# Substitutions in a minibinder against Salmo salar LYR motif-containing protein 4A

The target is LYR motif-containing protein 4A from Salmo salar.

Target sequence: MAACSRTQVISLYRMLIKESKKFPSYNYRTYALRRVKDSFRENLHVDNPKTLDMLLNQARENLAVIRRQVSIGQMYTAQRTIVEETGVHRDL

Starting binder sequence: SEKKKEILKIEIKKQIKELEAQGLSSKEVKKLVEKVYNKANSKEEAKKFAKAFKKKIGSKSWVAKLLLMMLAEIIIELKKLQ

Folding the sequences together gives this model.
Amino acid sequence: MAACSRTQVISLYRMLIKESKKFPSYNYRTYALRRVKDSFRENLHVDNPKTLDMLLNQARENLAVIRRQVSIGQMYTAQRTIVEETGVHRDL
Amino acid sequence: SEKKKEILKIEIKKQIKELEAQGLSSKEVKKLVEKVYNKANSKEEAKKFAKAFKKKIGSKSWVAKLLLMMLAEIIIELKKLQ
């Protein structure tokens, strides 16, 4: 049972990375990818069933949030200047 | 244009709903929106208000931080259209 839950967590982290790559903003894309990858690395070897269930729920919620935010960002990206998206090194 | 302003206002409303879903008080988020709109004149100032807000409410969620930073920038985009 723990092995199945870990497989689900890994699958969700892979989906989180895939969805985060779709952010049109460089700053938000790089921030989200960093946080998702760090979380993946920190939790890769978790075996505790209660902890795995918590990670599953958290990953599902984060995936839903990221999908919505990516969709919103894609809709209005053409209305921002390209400088504001690409030139901001210190905002995050 | 008025159409671009309308789109940004819709985006702000959606962002407030998303922050509420993250467990943040809608009332307090709306106060942040008003403060940023009235007091911030740059993305840097807007993000400073958003960071102070996150610290005040005690949220440790990186997702909430992401959402608040995006909200701050959207508000500045709206101000640019005045």

All complexes described here are computer models, and every binding outcome is predicted rather than measured.

## Glu73 to Val

The first variant replaces binder Glu73, in helix 4, with Val. In the starting design, which is the initial baseline, this glutamate lies against target Tyr28 and hydrogen-bonds to it.

Predicted affinity falls, and the substitution is dropped. Val73 only grazes Tyr28, and the binder shifts on the target. A short, branched side chain probably cannot reach far enough to cover the tyrosine, and it offers no polar group.

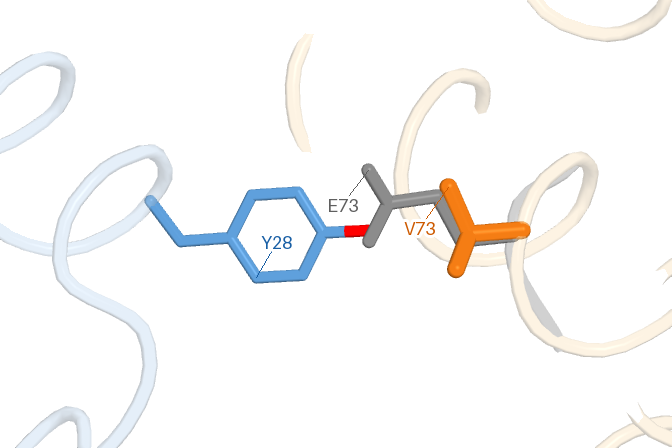
Glu73 to Val beside target Tyr28, with the old binder overlaid on the new pose, the old side chain in gray, the new in orange and the target in blue. Only one of the repeated predictions is pictured each time, with dashes for its possible hydrogen bonds; the text counts only contacts that most of the models share.

## Leu66 to Met and Glu73 to Arg

This variant changes Leu66 to Met and Glu73 to Arg in binder helix 4. Both original residues touch target Tyr28, and Leu66 also meets target Tyr31.

The predicted effect is negative, so the baseline stands. Met66 keeps the leucine's partners and adds target Phe23, whereas Arg73 leaves Tyr28 and sits near target Arg80 and Arg90. Lost packing and charge repulsion are plausible causes, although the two substitutions cannot be judged separately.

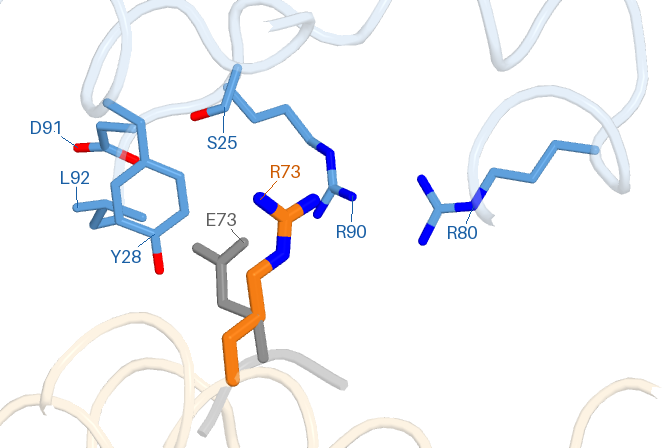
Glu73 to Arg, with target residues including Tyr28, Arg80 and Arg90.

## Val63 to Ile and Lys65 to Glu

In binder helix 4, Val63 becomes Ile and Lys65 becomes Glu. The valine rests against target Asn62 and the lysine against target Tyr31.

Predicted affinity is about the same, and neither substitution is kept. Ile63 extends to target Val65 and Ile66, while Glu65 hydrogen-bonds to Tyr31 and forms a salt bridge with target Arg35. Losses elsewhere, including the packing of binder Met69 against target Tyr28, may offset these gains.

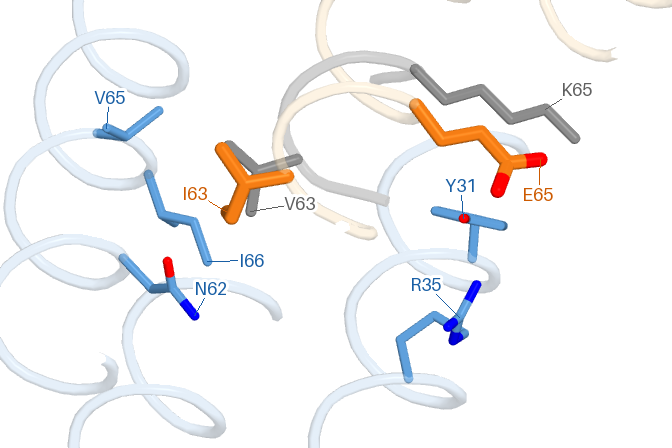
Val63 to Ile and Lys65 to Glu, with target Tyr31, Arg35, Asn62, Val65 and Ile66.

## Leu67 to Ile

Binder Leu67, which contacts target Val65 and Gln69 from helix 4, is exchanged for its isomer Ile.

Predicted affinity falls, and Leu67 stays. The binder can no longer be placed reliably, so no new contacts can be assigned. Isoleucine is similarly hydrophobic but branches closer to the backbone, which suggests that shape or helix preference matters here.

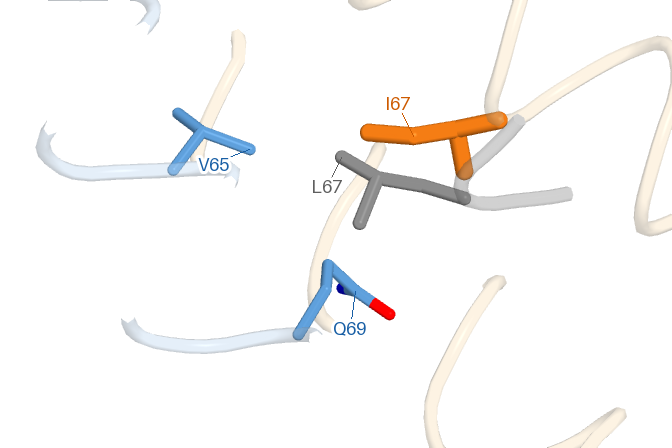
Leu67 to Ile, with target Val65 and Gln69.

## Gln15 to His and Met69 to Leu

Gln15 to His in binder helix 1 is paired with Met69 to Leu in helix 4. Gln15 hydrogen-bonds to target Gln69, and Met69 engages target Tyr28 through both packing and a backbone hydrogen bond.

The predicted effect is roughly neutral, leaving the baseline in place. His15 still bonds to Gln69, and Leu69 keeps the backbone bond while giving up the packing. Preserving the polar links may be why the pair is tolerated.

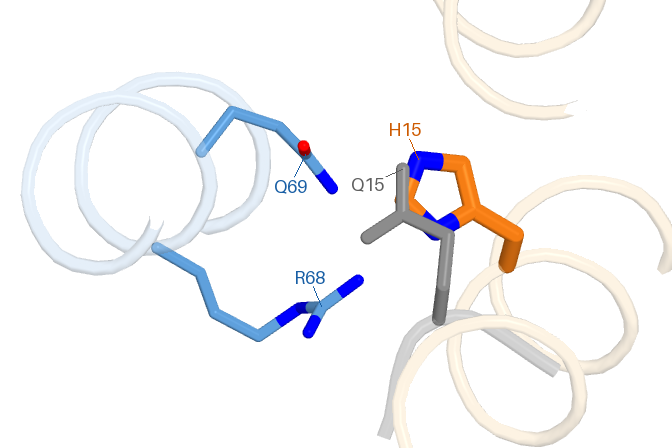
Gln15 to His, with target Arg68 and Gln69.

## Trp62 to Ile and Met70 to Ile

Here Ile replaces both Trp62 and Met70 in binder helix 4. Trp62 spreads across Tyr31, Ala32, Arg35 and Val36 of a target helix, and Met70 lies among target Phe23, Tyr28 and Gln69.

Predicted affinity falls, and the pair is discarded. The model gives no dependable binding arrangement. Isoleucine has neither the breadth of tryptophan nor the flexible reach of methionine, so either substitution could be responsible.

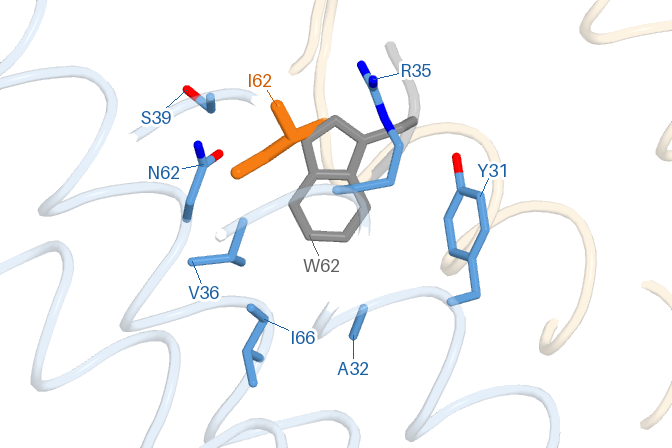
Trp62 to Ile, with target residues including Tyr31, Ala32, Arg35 and Val36.

## Trp62 to Arg

Binder Trp62 is now changed alone, to Arg, where it covers target Tyr31, Ala32, Arg35 and Val36.

The predicted effect is strongly negative, and the tryptophan is retained. The binder's position becomes uncertain. Arginine probably cannot reproduce the broad nonpolar face of the indole ring, and in the baseline pose it would bring a positive charge close to target Arg35.

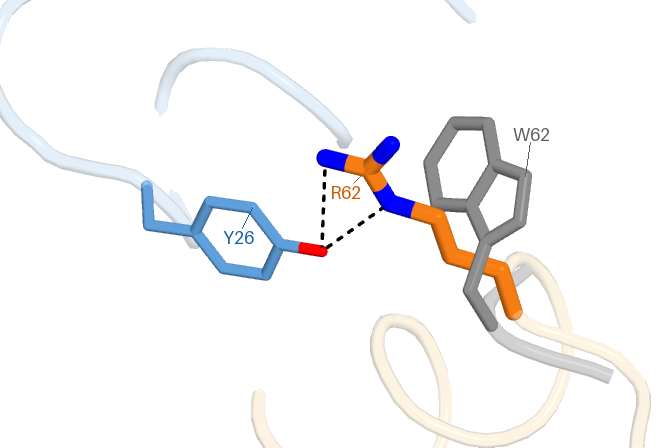
Trp62 to Arg, with target Tyr26 and the old binder overlaid on the new pose.

## Lys47 to Ile

Lys47 in binder helix 3 has no consistent contact with the target. This variant replaces it with Ile.

Predicted affinity rises slightly, and the variant becomes the baseline. Ile47 just brushes target Tyr28, and binder Met69 gains contact with target Tyr31. A nonpolar residue may suit the edge of this aromatic patch better than a charged one, but the direct contact is too slight to establish that.

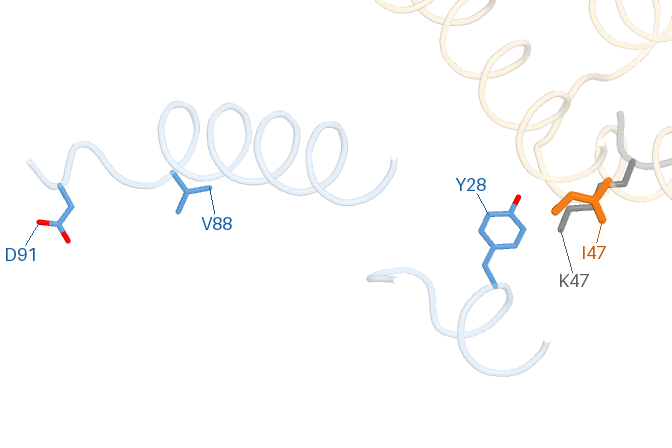
Lys47 to Ile, with target Tyr28, Val88 and Asp91.

## Met70 to Leu

Leu takes the place of binder Met70, the helix 4 residue that meets target Phe23, Tyr28 and Gln69.

Predicted affinity falls, so the substitution is not carried forward. Leu70 still touches Tyr28 and Gln69 but misses Phe23, and binder Met69 loses its backbone hydrogen bond to Tyr28. The branched side chain may fit this space less well. Phe23 is unlikely to be the whole explanation, since the His15 and Leu69 variant loses the same contact at no evident cost.

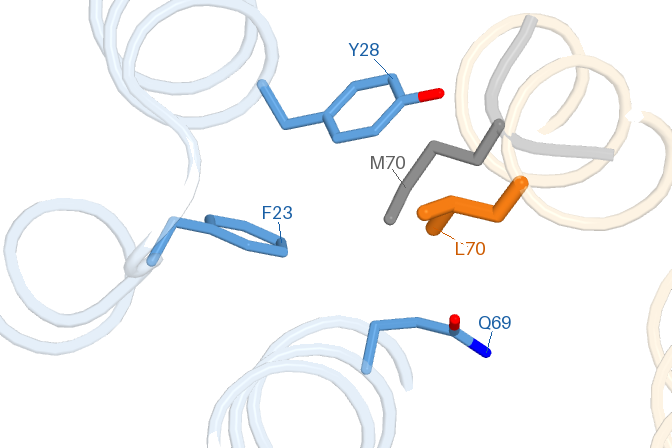
Met70 to Leu, with target Phe23, Tyr28 and Gln69.

## Lys65 to Val and Met70 to Asn

This variant combines Lys65 to Val with Met70 to Asn in binder helix 4. Lys65 leans on target Tyr31, while Met70 touches target Phe23, Tyr28 and Gln69 without hydrogen bonding.

The predicted effect is positive, and both substitutions enter the baseline. Binder Val65 maintains the Tyr31 contact. Asn70 sits against target Tyr28 and Ile72, and hydrogen-bonds to Tyr28 and to both the side chain and backbone of Gln69. An amide can donate and accept hydrogen bonds, so it may satisfy polar groups that methionine only covers, though this variant alone cannot apportion the gain.

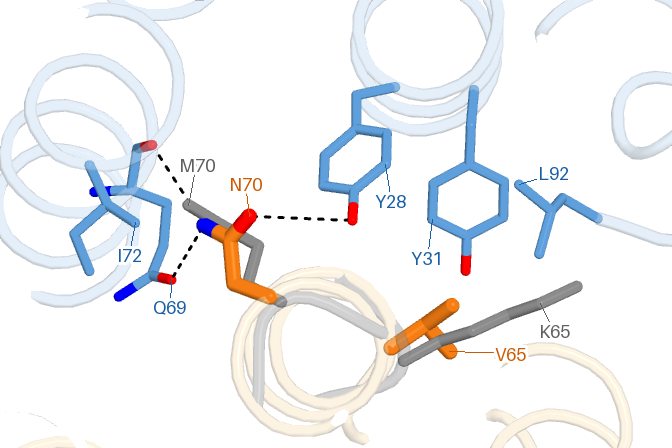
Met70 to Asn and Lys65 to Val, with target residues including Tyr28, Tyr31, Gln69 and Ile72, and the old binder overlaid on the new pose.

## Val63 to Ile

Val63 to Ile is next made on its own. In the current baseline, this binder valine touches target Asn62 and Val65.

Predicted affinity hardly moves, and Val63 remains. The larger side chain adds target Ile66, but binder Met69 and Asn70 lose their hydrogen bonds to target Tyr28. As in the earlier pairing with Glu65, extra bulk seems to bring no net benefit.

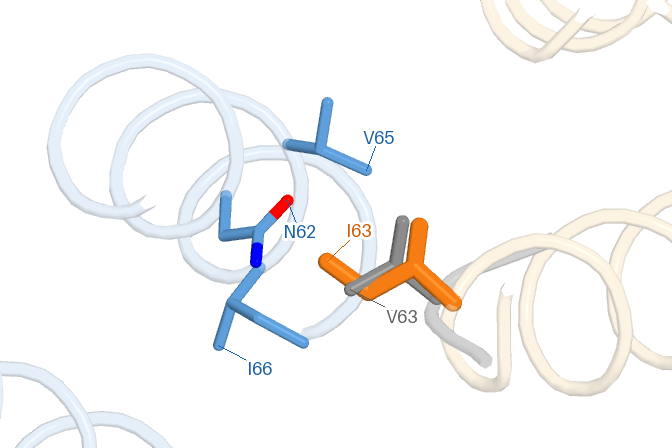
Val63 to Ile, with target Asn62, Val65 and Ile66.

## Asn70 to Met

Binder Asn70 is returned to Met, with binder Val65 left in place. The asparagine hydrogen-bonds to target Tyr28 and Gln69 and touches target Ile72.

Predicted affinity falls, and the baseline keeps Asn70. Methionine regains target Phe23 but lacks the hydrogen bonds, and the binder settles differently. This single substitution shows that Asn70 itself contributes to the predicted affinity, probably through its polar contacts.

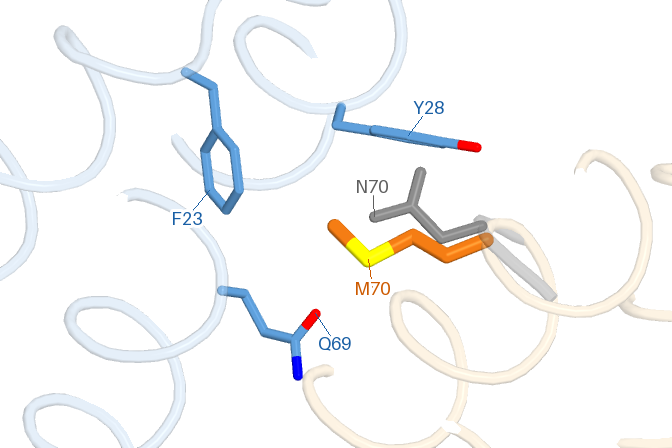
Asn70 to Met, with target Phe23, Tyr28 and Gln69, and the old binder overlaid on the new pose.

## Trp62 to Glu

Glu is substituted for binder Trp62, which now lies over target Ala32, Arg35, Val36 and Ile66 and makes a backbone hydrogen bond to target Tyr31.

Predicted affinity falls sharply, and the variant is set aside. Glu62 loses these contacts and ends up near the like-charged target Glu42, with no salt bridge to Arg35. Binder Asn70 also disengages from target Tyr28. Because both charges fare badly at position 62, loss of the large ring is the likely common cause.

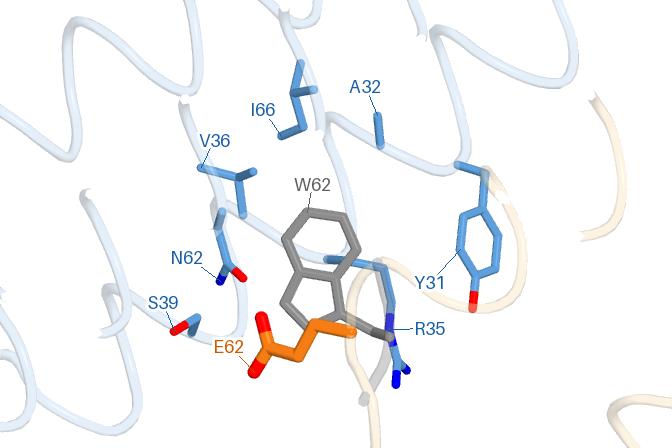
Trp62 to Glu, with target residues including Tyr31, Ala32, Arg35, Val36 and Ile66.

## Lys43 to Gly

Lys43 in binder helix 3 is changed to Gly. In the baseline, its positive charge lies near that of target Arg80.

The predicted effect is negligible, and Lys43 is kept. Gly43 has no lasting target contact. Any relief of repulsion may be cancelled by glycine's poor fit to helices, or by losses at target Tyr28, which no longer touches binder Leu66 or hydrogen-bonds to binder Glu73.

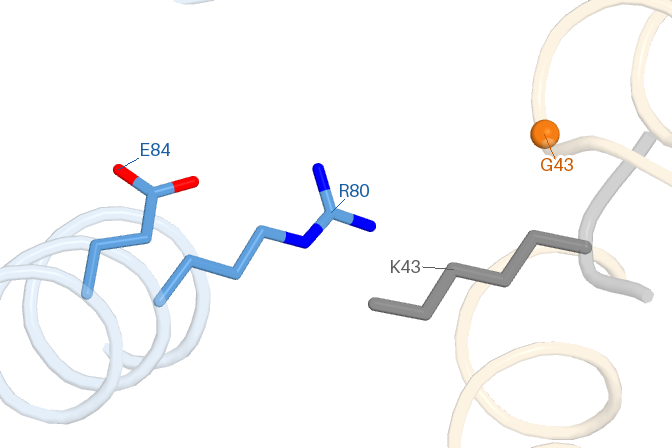
Lys43 to Gly, with target Arg80 and Glu84.

## Trp62 to Phe

This variant places Phe at binder position 62, where tryptophan spans target Ala32, Arg35, Val36 and Ile66.

The predicted effect is large and negative, so Trp62 stays. No well-defined complex emerges from which to read contacts. Aromatic character alone appears insufficient, and the larger indole may be needed to bridge these two helical stretches of the target.

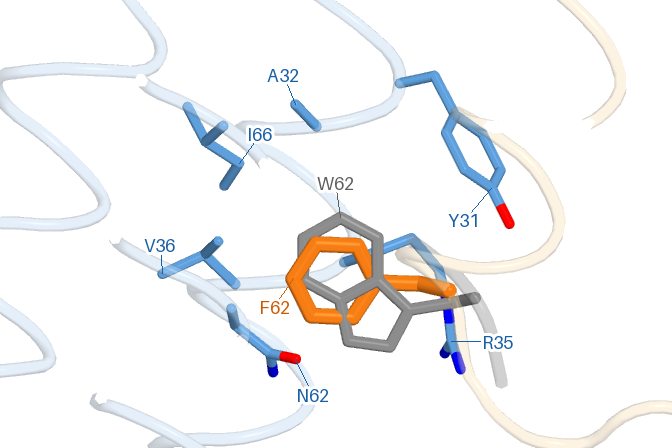
Trp62 to Phe, with target Tyr31, Ala32, Arg35, Val36, Asn62 and Ile66.

## Lys54 to Arg and Ser59 to Glu

Lys54 to Arg in binder helix 3 accompanies Ser59 to Glu in the following loop. Neither original residue engages the target consistently.

Predicted affinity holds about level, and the baseline is unchanged. Glu59 forms a salt bridge with target Arg35, while Arg54 approaches target Arg34. Attraction and repulsion may cancel, or both may be weak at the edge of the interface, where water screens charges.

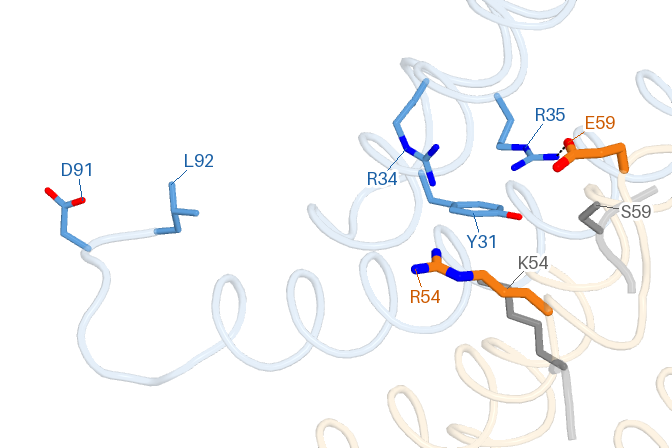
Lys54 to Arg and Ser59 to Glu, with target residues including Tyr31, Arg34 and Arg35.

## Leu8 to Ala

Leu8 in binder helix 1, which rests against target Tyr76, is replaced with Ala.

Predicted affinity rises, and the substitution is adopted. Ala8 scarcely reaches Tyr76, but binder Glu77 now lies against that tyrosine. Trimming the leucine may give the ring room to settle beside helix 4, although the contacts alone do not establish the cause.

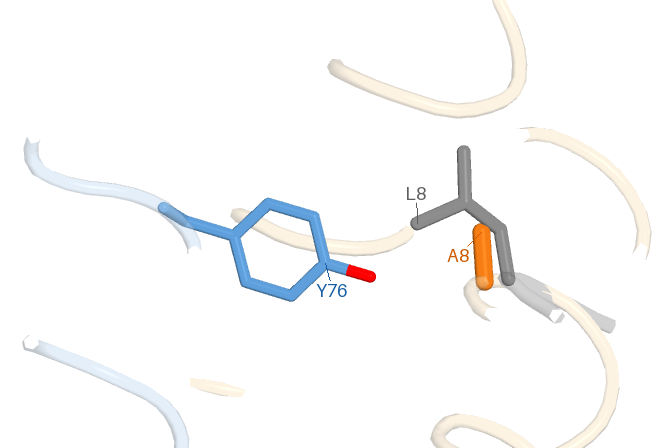
Leu8 to Ala, with target Tyr76.

## Leu8 to Ala, Lys47 to Ile, Lys65 to Val and Met70 to Asn together

The best design overall carries these four substitutions. Its predicted affinity is far above that of the starting design, and its interface is modelled with moderate confidence.

Final binder sequence: SEKKKEIAKIEIKKQIKELEAQGLSSKEVKKLVEKVYNKANSKEEAIKFAKAFKKKIGSKSWVAVLLLMNLAEIIIELKKLQ

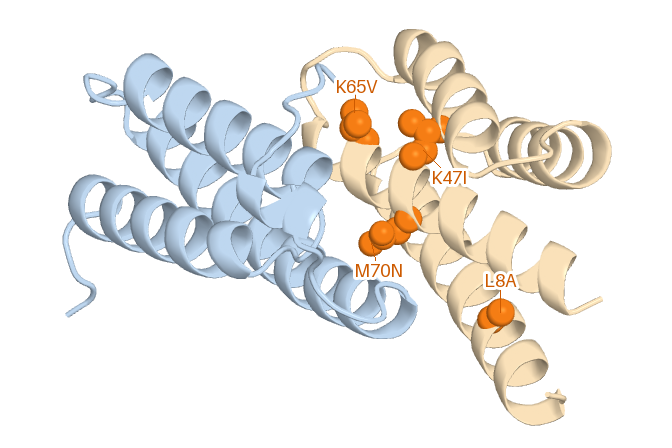
The whole final complex, with the target in pale blue, the binder in pale orange and the side chains that differ from the start as orange spheres.

## What the predictions favor against this target

Binder helix 4 carries most of the modelled interface. The clearest preference is for tryptophan at position 62, covering target Ala32, Arg35, Val36 and Ile66. Leucine is favored over isoleucine at position 67, against target Val65 and Gln69. Position 70 favors the small amide of asparagine, whose hydrogen bonds to target Gln69 persist in the final design although those to Tyr28 do not. Binder Leu66, Met69 and Glu73 surround target Tyr28, with glutamate the best of the residues tried at position 73.

From helix 1, binder Gln15 and Glu18 supply polar partners for target Gln69, and Glu18 pairs with target Arg68. A small residue is favored at binder position 8, leaving target Tyr76 to binder Ile74 and Glu77, and isoleucine is slightly preferred to lysine at position 47. Binder positions 15, 43, 63, 65 and 69 appear to tolerate some change.

The predictions argue against a smaller or charged residue at binder position 62, methionine or leucine at 70, and valine or possibly arginine at 73. Variants that add a salt bridge to target Arg35 show no net predicted gain, so side-chain shape and well-placed hydrogen bonds along helix 4 appear to matter more than extra peripheral charge pairs.